The target is a bacterial NAD(+) diphosphatase.

Target sequence: MSAKYCHECRSKLTEKELENEGIIPFCPKCNQYRFPMYNVAVSMIVINKETNKILLVKQYGKPFYILVAGYVNRTEQLEHAVAREIKEETGMNVSSIKFNRTSFYEPSNVLMCNFTAFVENDSDFCVNEEIDDYSWFTYEDARKYIRENSLAAYFLNAYLDE

Starting minibinder sequence: NTELAEEDLKNLKRLLKLMEAVEEAKKNGKISEKEYEEKMSKLAEEMQILQPHVYGALSKEDVSDELKQKIYEVFKKVWKIYTKFVMQLIQ

Computed backbone of the complex, before any changes:
């Protein structure tokens, strides 16, 4: 979402050409360019190395399966956020990760960064209060049960189709 | 700068109260899923406007540490509700 108001003085922004950057939001009162800002989040295809199954979860009172995900904190590395979110929501320690791909979600102004995260086993598995339900799926079943027509499905299917 | 930061705190407190009320109404079955999403989407738009204002206020040297702490504490509560709602929309 493009900024509508100056974060400093709260006046309505205009647009002004900046050489080599194009048309950028501009505050005439502050006489400063106000570059758009956005948030970053991670989502994870969590794989149990012992079973080769994928963890899908239900959250937010919704009846559909999605990926474990969460926002990245300011100053936090993406790989740290991946491990932190998995630990917080499932109790498991990530043994390795692989970056997959990204997608920018315009309506909420968020860059989603998708990873595959491996855990050695699920012996420490214990969901927190944010997880309503879960299942470990085979690759085939994960395709079948993940939320249809969703960003989670896009990430999962793109990974599985590699 | 202090006046804008006080306004940011006021707006965050108002937003928190409204978001908590919508969450409670949904939990108690007083509003439908559609009504919940409509109300929360409007509040989420307000948070998108407030977020950069809060970061600005927290970075200003002439805003007292006491005021910054109050803003940060309320912001964290709003942020938790906001990100939970947005994440369910994204996925």

All structures and outcomes described here are computed predictions, not measurements.

Q: In the binder, glutamine 88 to serine changes a helix 3 residue lying against the target's Tyr60. Glutamine 91 to tryptophan changes the terminal residue, which touches the target's Ile66 and hydrogen-bonds to its Leu67 and Ser150. What happens?

A: The modelled interface is no better or worse, so the starting design remains the baseline. Ser88 still meets Tyr60. Trp91 spreads across a largely hydrophobic patch including Leu67, Leu151 and Ala152, but trades the old hydrogen bonds for one to Arg147. Burial may offset the lost bonds.

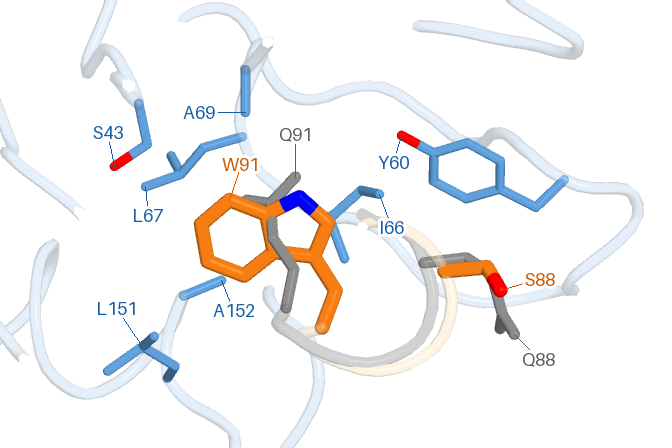
Glutamine 91 to tryptophan and glutamine 88 to serine near the target's Tyr60, Ile66, Leu67 and Leu151, with old side chains gray, new ones orange and target residues blue. These views use one predicted model apiece and draw its polar contacts as dashes; the description keeps to bonds found in a majority of the models.

Q: The binder's Gln51, in helix 2, hydrogen-bonds to the target's Asn39, and its Thr83, in helix 3, rests against the target's Tyr71. What follows from glutamine 51 to arginine with threonine 83 to serine?

A: The pair is predicted to weaken binding greatly and is dropped. Both contacts survive, though the binder's His53 loses the target's His7. The contacts hardly explain so large a change, and neither substitution can be singled out.

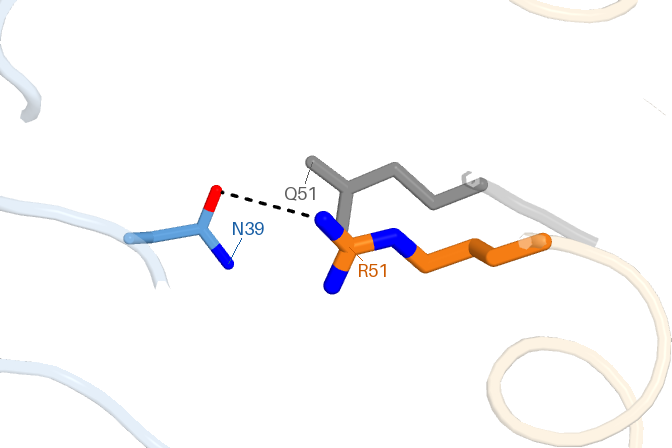
Glutamine 51 to arginine beside the target's Asn39.

Q: In binder helix 2, His53 touches the target's His7 and Arg10, while Gly56 has no lasting partner. How do histidine 53 to tyrosine and glycine 56 to threonine fare?

A: The modelled interface improves, and both enter the baseline. Tyr53 keeps the same neighbors, while Thr56 hydrogen-bonds to His7 and touches the target's Glu8. A small polar side chain plausibly reaches this loop where glycine cannot, though the credit belongs to the pair.

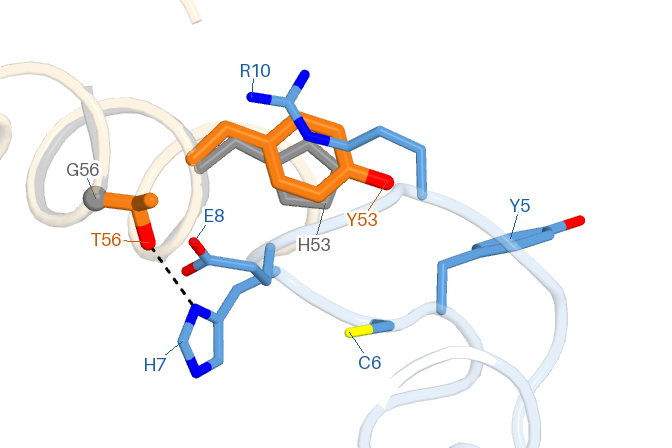
Histidine 53 to tyrosine and glycine 56 to threonine near the target's His7, Glu8 and Arg10.

Q: The binder's Glu6, in helix 1, makes no regular contact, and its Tyr53 lies against the target's His7 and Arg10. What about glutamate 6 to lysine with tyrosine 53 to phenylalanine?

A: Predicted binding holds steady, and the baseline stays. Lys6 also finds no partner. Phe53 keeps both contacts and adds the target's Tyr5, suggesting that the tyrosine hydroxyl is dispensable.

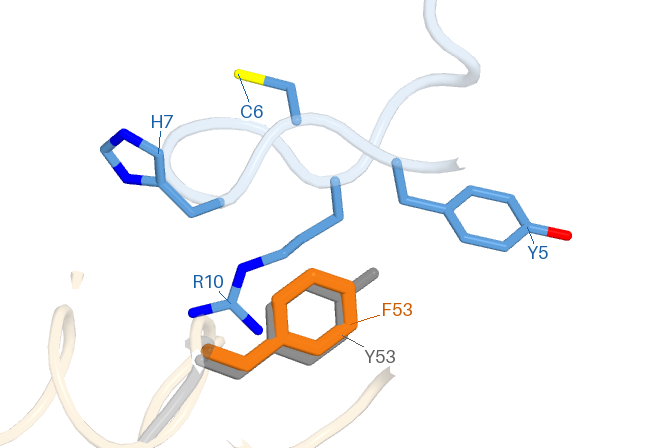
Tyrosine 53 to phenylalanine among the target's Tyr5, His7 and Arg10.

Q: Glutamate 37 to isoleucine alters a binder helix 2 residue salt-bridged to the target's Lys62. Tyrosine 82 to lysine alters one in helix 3 that grazes the target's Tyr71 and Ser108. What is the result?

A: There is little change in the modelled interface, so neither is kept. Ile37 loses the bridge, and Lys82 only brushes the target's Asn39 and Tyr71. Both positions seem peripheral.

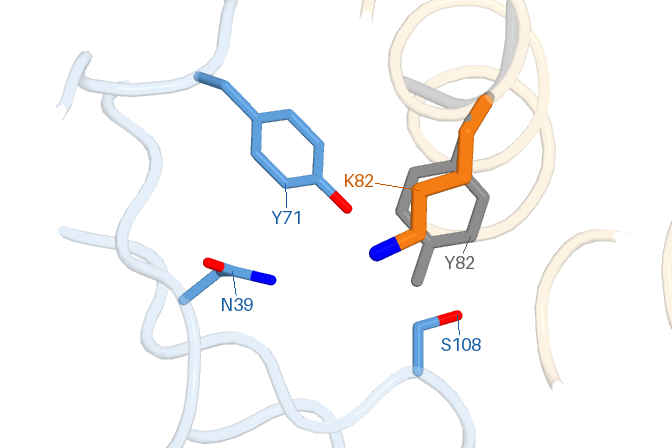
Tyrosine 82 to lysine near the target's Asn39, Tyr71 and Ser108.

Q: The binder's Ser59, ending helix 2, has no consistent contact, and its Val86, in helix 3, sits against the target's Tyr71 and Ser108. What do serine 59 to glutamate and valine 86 to threonine do?

A: This step is predicted to strengthen binding and becomes the baseline. Glu59 forms a salt bridge with the target's Arg74. Thr86, shaped much like valine, keeps Ser108 and hydrogen-bonds to Tyr71. The binder's Gln48 and Gln91 also gain bonds to the backbone of the target's Pro107 and Ala152, respectively. Better polar pairing is the likely reason, with each substitution's share unknown.

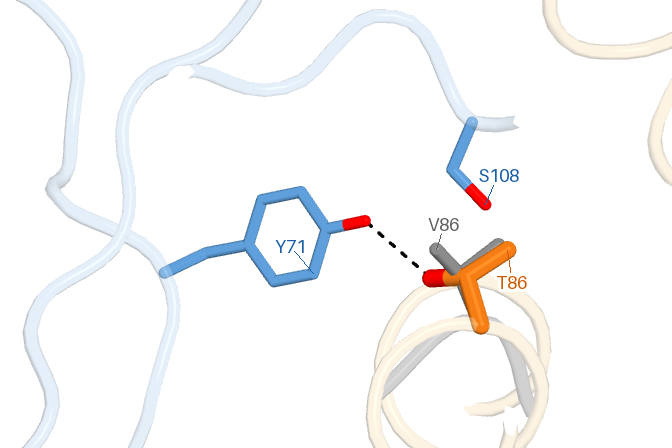
Valine 86 to threonine beside the target's Tyr71 and Ser108.

Q: The binder's Tyr53 contacts the target's His7 and Arg10, and its Thr83 contacts Tyr71. Does tyrosine 53 to methionine with threonine 83 to lysine matter?

A: The modelled interface comes out level, leaving the baseline in place. Met53 swaps His7 for the target's Tyr5, and Lys83 still meets Tyr71, perhaps through its hydrocarbon stem.

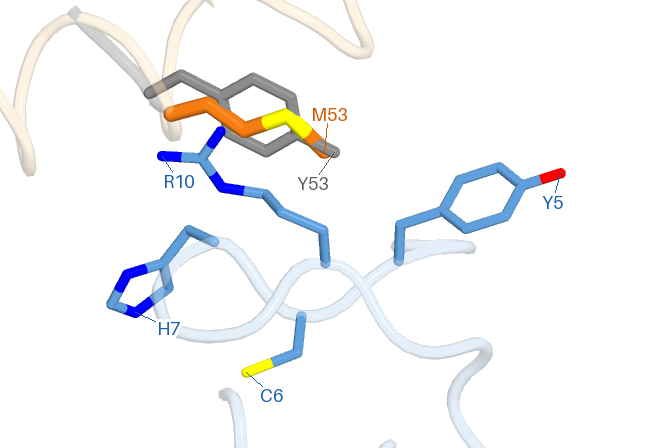
Tyrosine 53 to methionine near the target's Tyr5, His7 and Arg10.

Q: What if tyrosine 53 to methionine comes instead with lysine 84 to arginine, at a binder helix 3 position touching the target's Tyr60?

A: Predicted binding is essentially unchanged, and neither is adopted. Met53 touches the target's Tyr5 and bonds through its backbone to Arg10. Arg84, long and positive like lysine, keeps Tyr60. Position 53 apparently needs no ring.

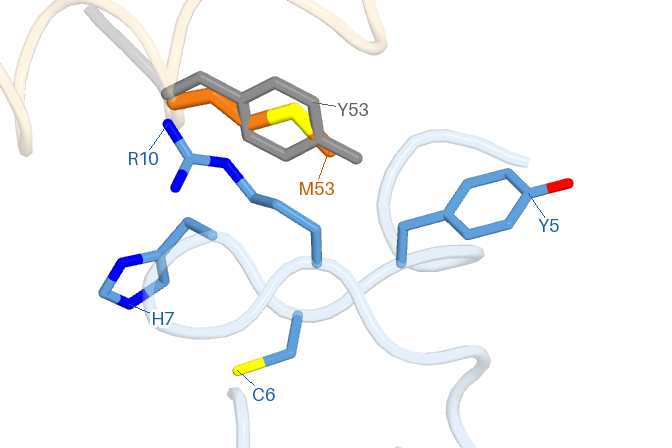
Tyrosine 53 to methionine with the target's Tyr5, Cys6, His7 and Arg10.

Q: In binder helix 2, Glu33 forms a salt bridge with the target's Lys62. The binder's Gln88 touches the target's Tyr60 and bonds through its backbone to Arg147. What comes of glutamate 33 to aspartate with glutamine 88 to serine?

A: The baseline stands, as the modelled interface scarcely shifts. The shorter Asp33 loses Lys62, while Ser88 preserves both contacts. This bridge, too, looks expendable on its own.

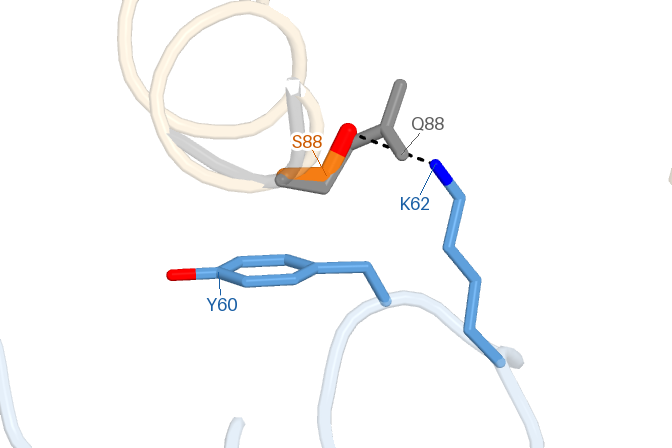
Glutamine 88 to serine near the target's Tyr60 and Lys62.

Q: The binder's Thr56 hydrogen-bonds to the target's His7, and its Trp79, in helix 3, leans on the target's Tyr71. How do threonine 56 to asparagine and tryptophan 79 to isoleucine compare?

A: The modelled interface deteriorates, so both are discarded. Asn56 still reaches His7, bonding to its backbone, but Ile79 loses Tyr71. The missing aromatic contact is a plausible cause, although asparagine may contribute.

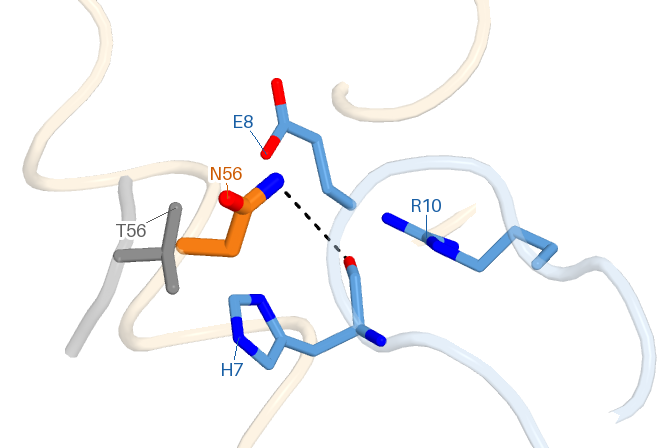
Threonine 56 to asparagine near the target's His7, Glu8 and Arg10.

Q: The binder's Gln51 bonds to the target's Asn39, while its Gln91 touches Ile66 and bonds to Leu67, Ser150, Leu151 and Ala152. What is the effect of glutamine 51 to tyrosine with glutamine 91 to leucine?

A: Binding is predicted to weaken, and the baseline is retained. Tyr51 keeps the Asn39 bond. Leu91 touches the target's Ile66 and Ala69 but loses the hydrogen bonds, possibly without tryptophan's compensating burial. Bulk at position 51 could also be responsible.

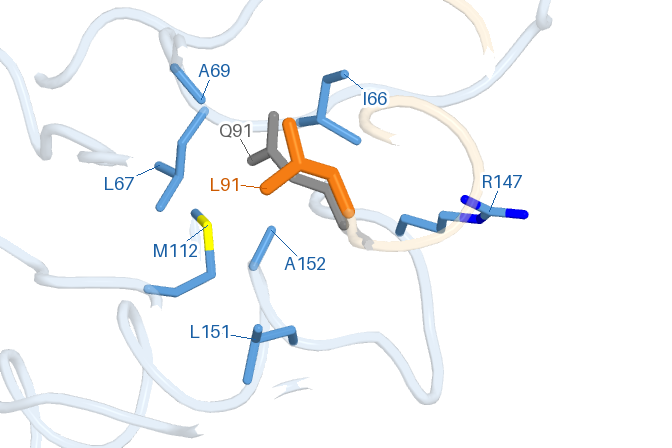
Glutamine 91 to leucine near the target's Ile66, Leu67, Ala69 and Ala152.

Q: Glutamate 37 to glutamine neutralizes a binder partner of the target's Lys62, and glutamine 91 to histidine changes the same hydrogen-bonded terminus. What happens here?

A: The modelled interface deteriorates, and the pair is set aside. Gln37 only skims Lys62. His91 keeps just the target's Ile66 and Ser150, and the binder's Met87 loses the target's Met112. Because losing Glu37's bridge was tolerated earlier, position 91 is the likelier cause.

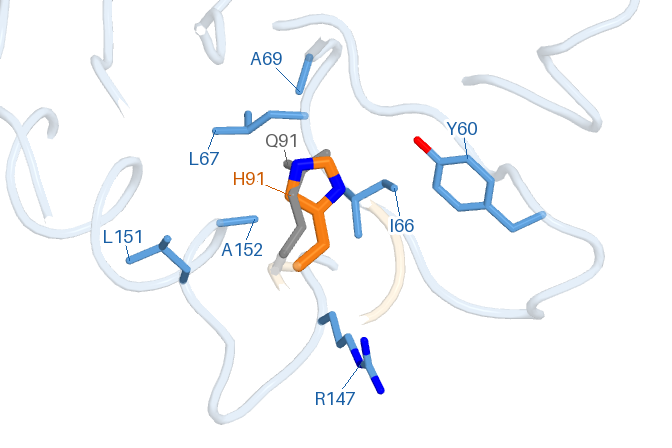
Glutamine 91 to histidine near the target's Ile66, Leu67, Leu151 and Ala152.

Q: The binder's Tyr53 and Thr56 both engage the target's His7, the latter by a hydrogen bond. What about tyrosine 53 to methionine with threonine 56 to serine?

A: No real change in binding is predicted, and the baseline carries on. Met53 again meets the target's Tyr5 and Arg10. Ser56 touches His7 without the bond, so a small side chain here may be enough.

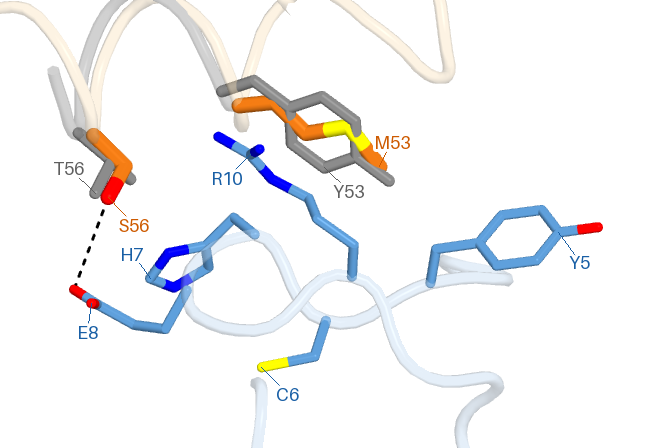
Tyrosine 53 to methionine and threonine 56 to serine near the target's Tyr5, His7 and Arg10.

Q: With the binder's Tyr53 against the target's His7 and Arg10, and its Gln88 engaging Tyr60 and Arg147, how do tyrosine 53 to arginine and glutamine 88 to methionine fare?

A: The modelled interface stays about even, so neither is taken up. Arg53 keeps both neighbors despite bringing positive charge near Arg10. Met88 touches the target's Tyr60 and Lys62 but loses the Arg147 bond. Both sites appear accommodating.

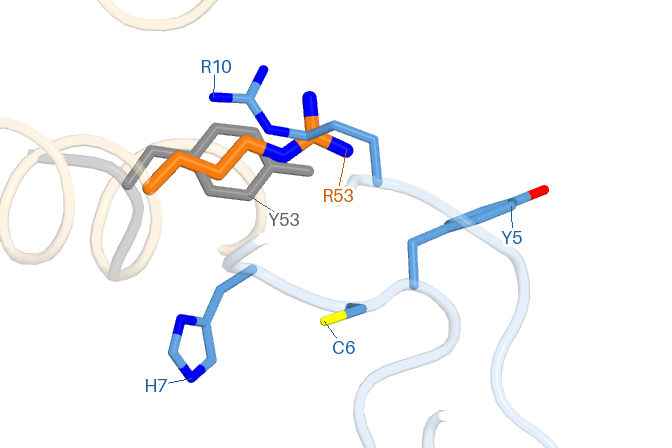
Tyrosine 53 to arginine beside the target's His7 and Arg10.

Q: In binder helix 3, Met87 nestles among the target's Tyr60, Ala69, Gly70, Tyr71 and Met112, and Leu89 bonds through its backbone to Tyr105. What follows methionine 87 to isoleucine with leucine 89 to glutamine?

A: Predicted binding is comparable, and the baseline is unchanged. Ile87 loses Tyr60 and Met112 but keeps the rest, so a shorter hydrophobic residue may suffice. Gln89 retains the bond, which needs no particular side chain.

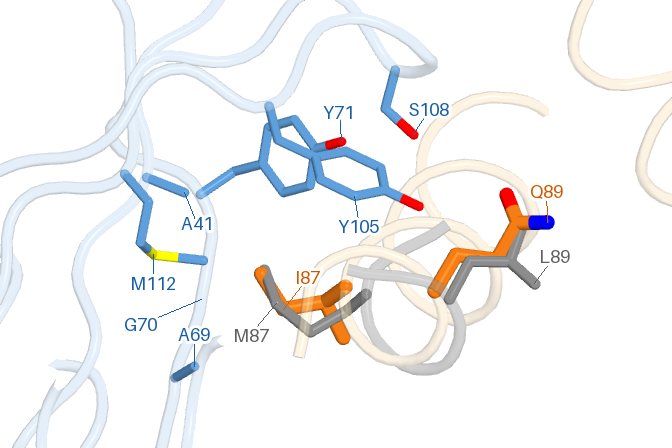
Methionine 87 to isoleucine and leucine 89 to glutamine near the target's Ala69, Tyr71, Tyr105 and Met112.

Q: What does tyrosine 53 to arginine, beside the target's His7 and Arg10, do when joined by lysine 84 to arginine, beside its Tyr60?

A: The modelled interface neither gains nor loses appreciably, and both are left out. Arg53 keeps its neighbors, and Arg84 only grazes Tyr60. Packing at position 53 may offset the nearby like charge.

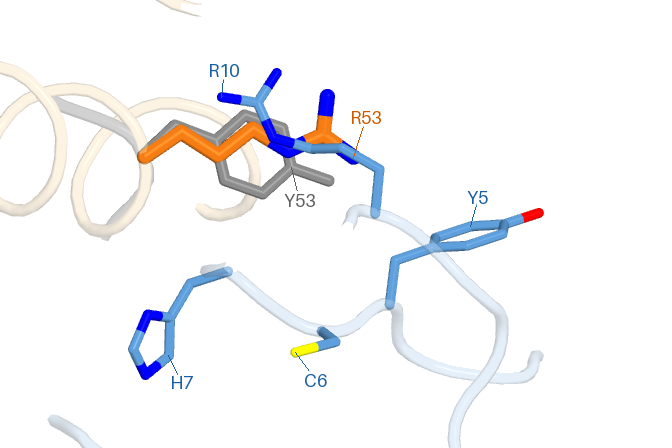
Tyrosine 53 to arginine with the target's Tyr5, Cys6, His7 and Arg10.

The best design carries histidine 53 to tyrosine, glycine 56 to threonine, serine 59 to glutamate and valine 86 to threonine. It is predicted to bind far better than the start, with a confidently modelled interface.

Final sequence: NTELAEEDLKNLKRLLKLMEAVEEAKKNGKISEKEYEEKMSKLAEEMQILQPYVYTALEKEDVSDELKQKIYEVFKKVWKIYTKFTMQLIQ

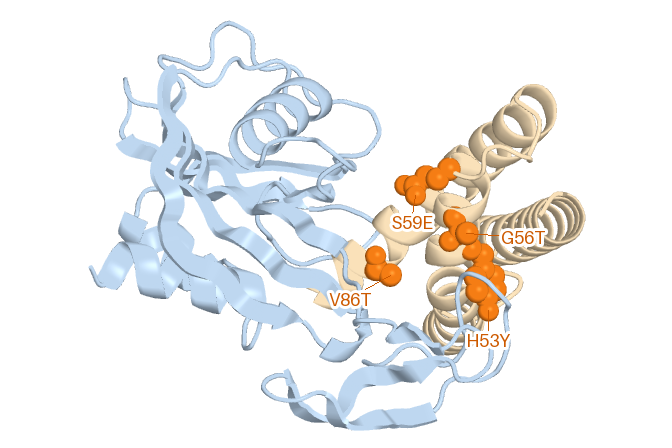
The final complex, with the target pale blue, the binder pale orange and side chains that differ from the start as orange spheres.

The predictions favor a binder whose helix 3 lays hydrophobic side chains, Met87 and Ile90, over the target's surface around Ala69, Tyr71 and Met112, with Trp79 against Tyr71. Around this they favor matched polar groups: a small hydroxyl-bearing residue at binder position 56 by the target's His7, glutamate at 59 facing Arg74, and threonine at 86 bonding to Tyr71. Glutamine suits position 51, by the target's Asn39, and position 91, where it ties into the target's backbone.

Binder positions 53, 84 and 88 tolerate variety, and either salt bridge to the target's Lys62 seems dispensable alone. The predictions argue against arginine or tyrosine at 51, leucine or histidine at 91, and isoleucine at 79, although each was tried only alongside another substitution.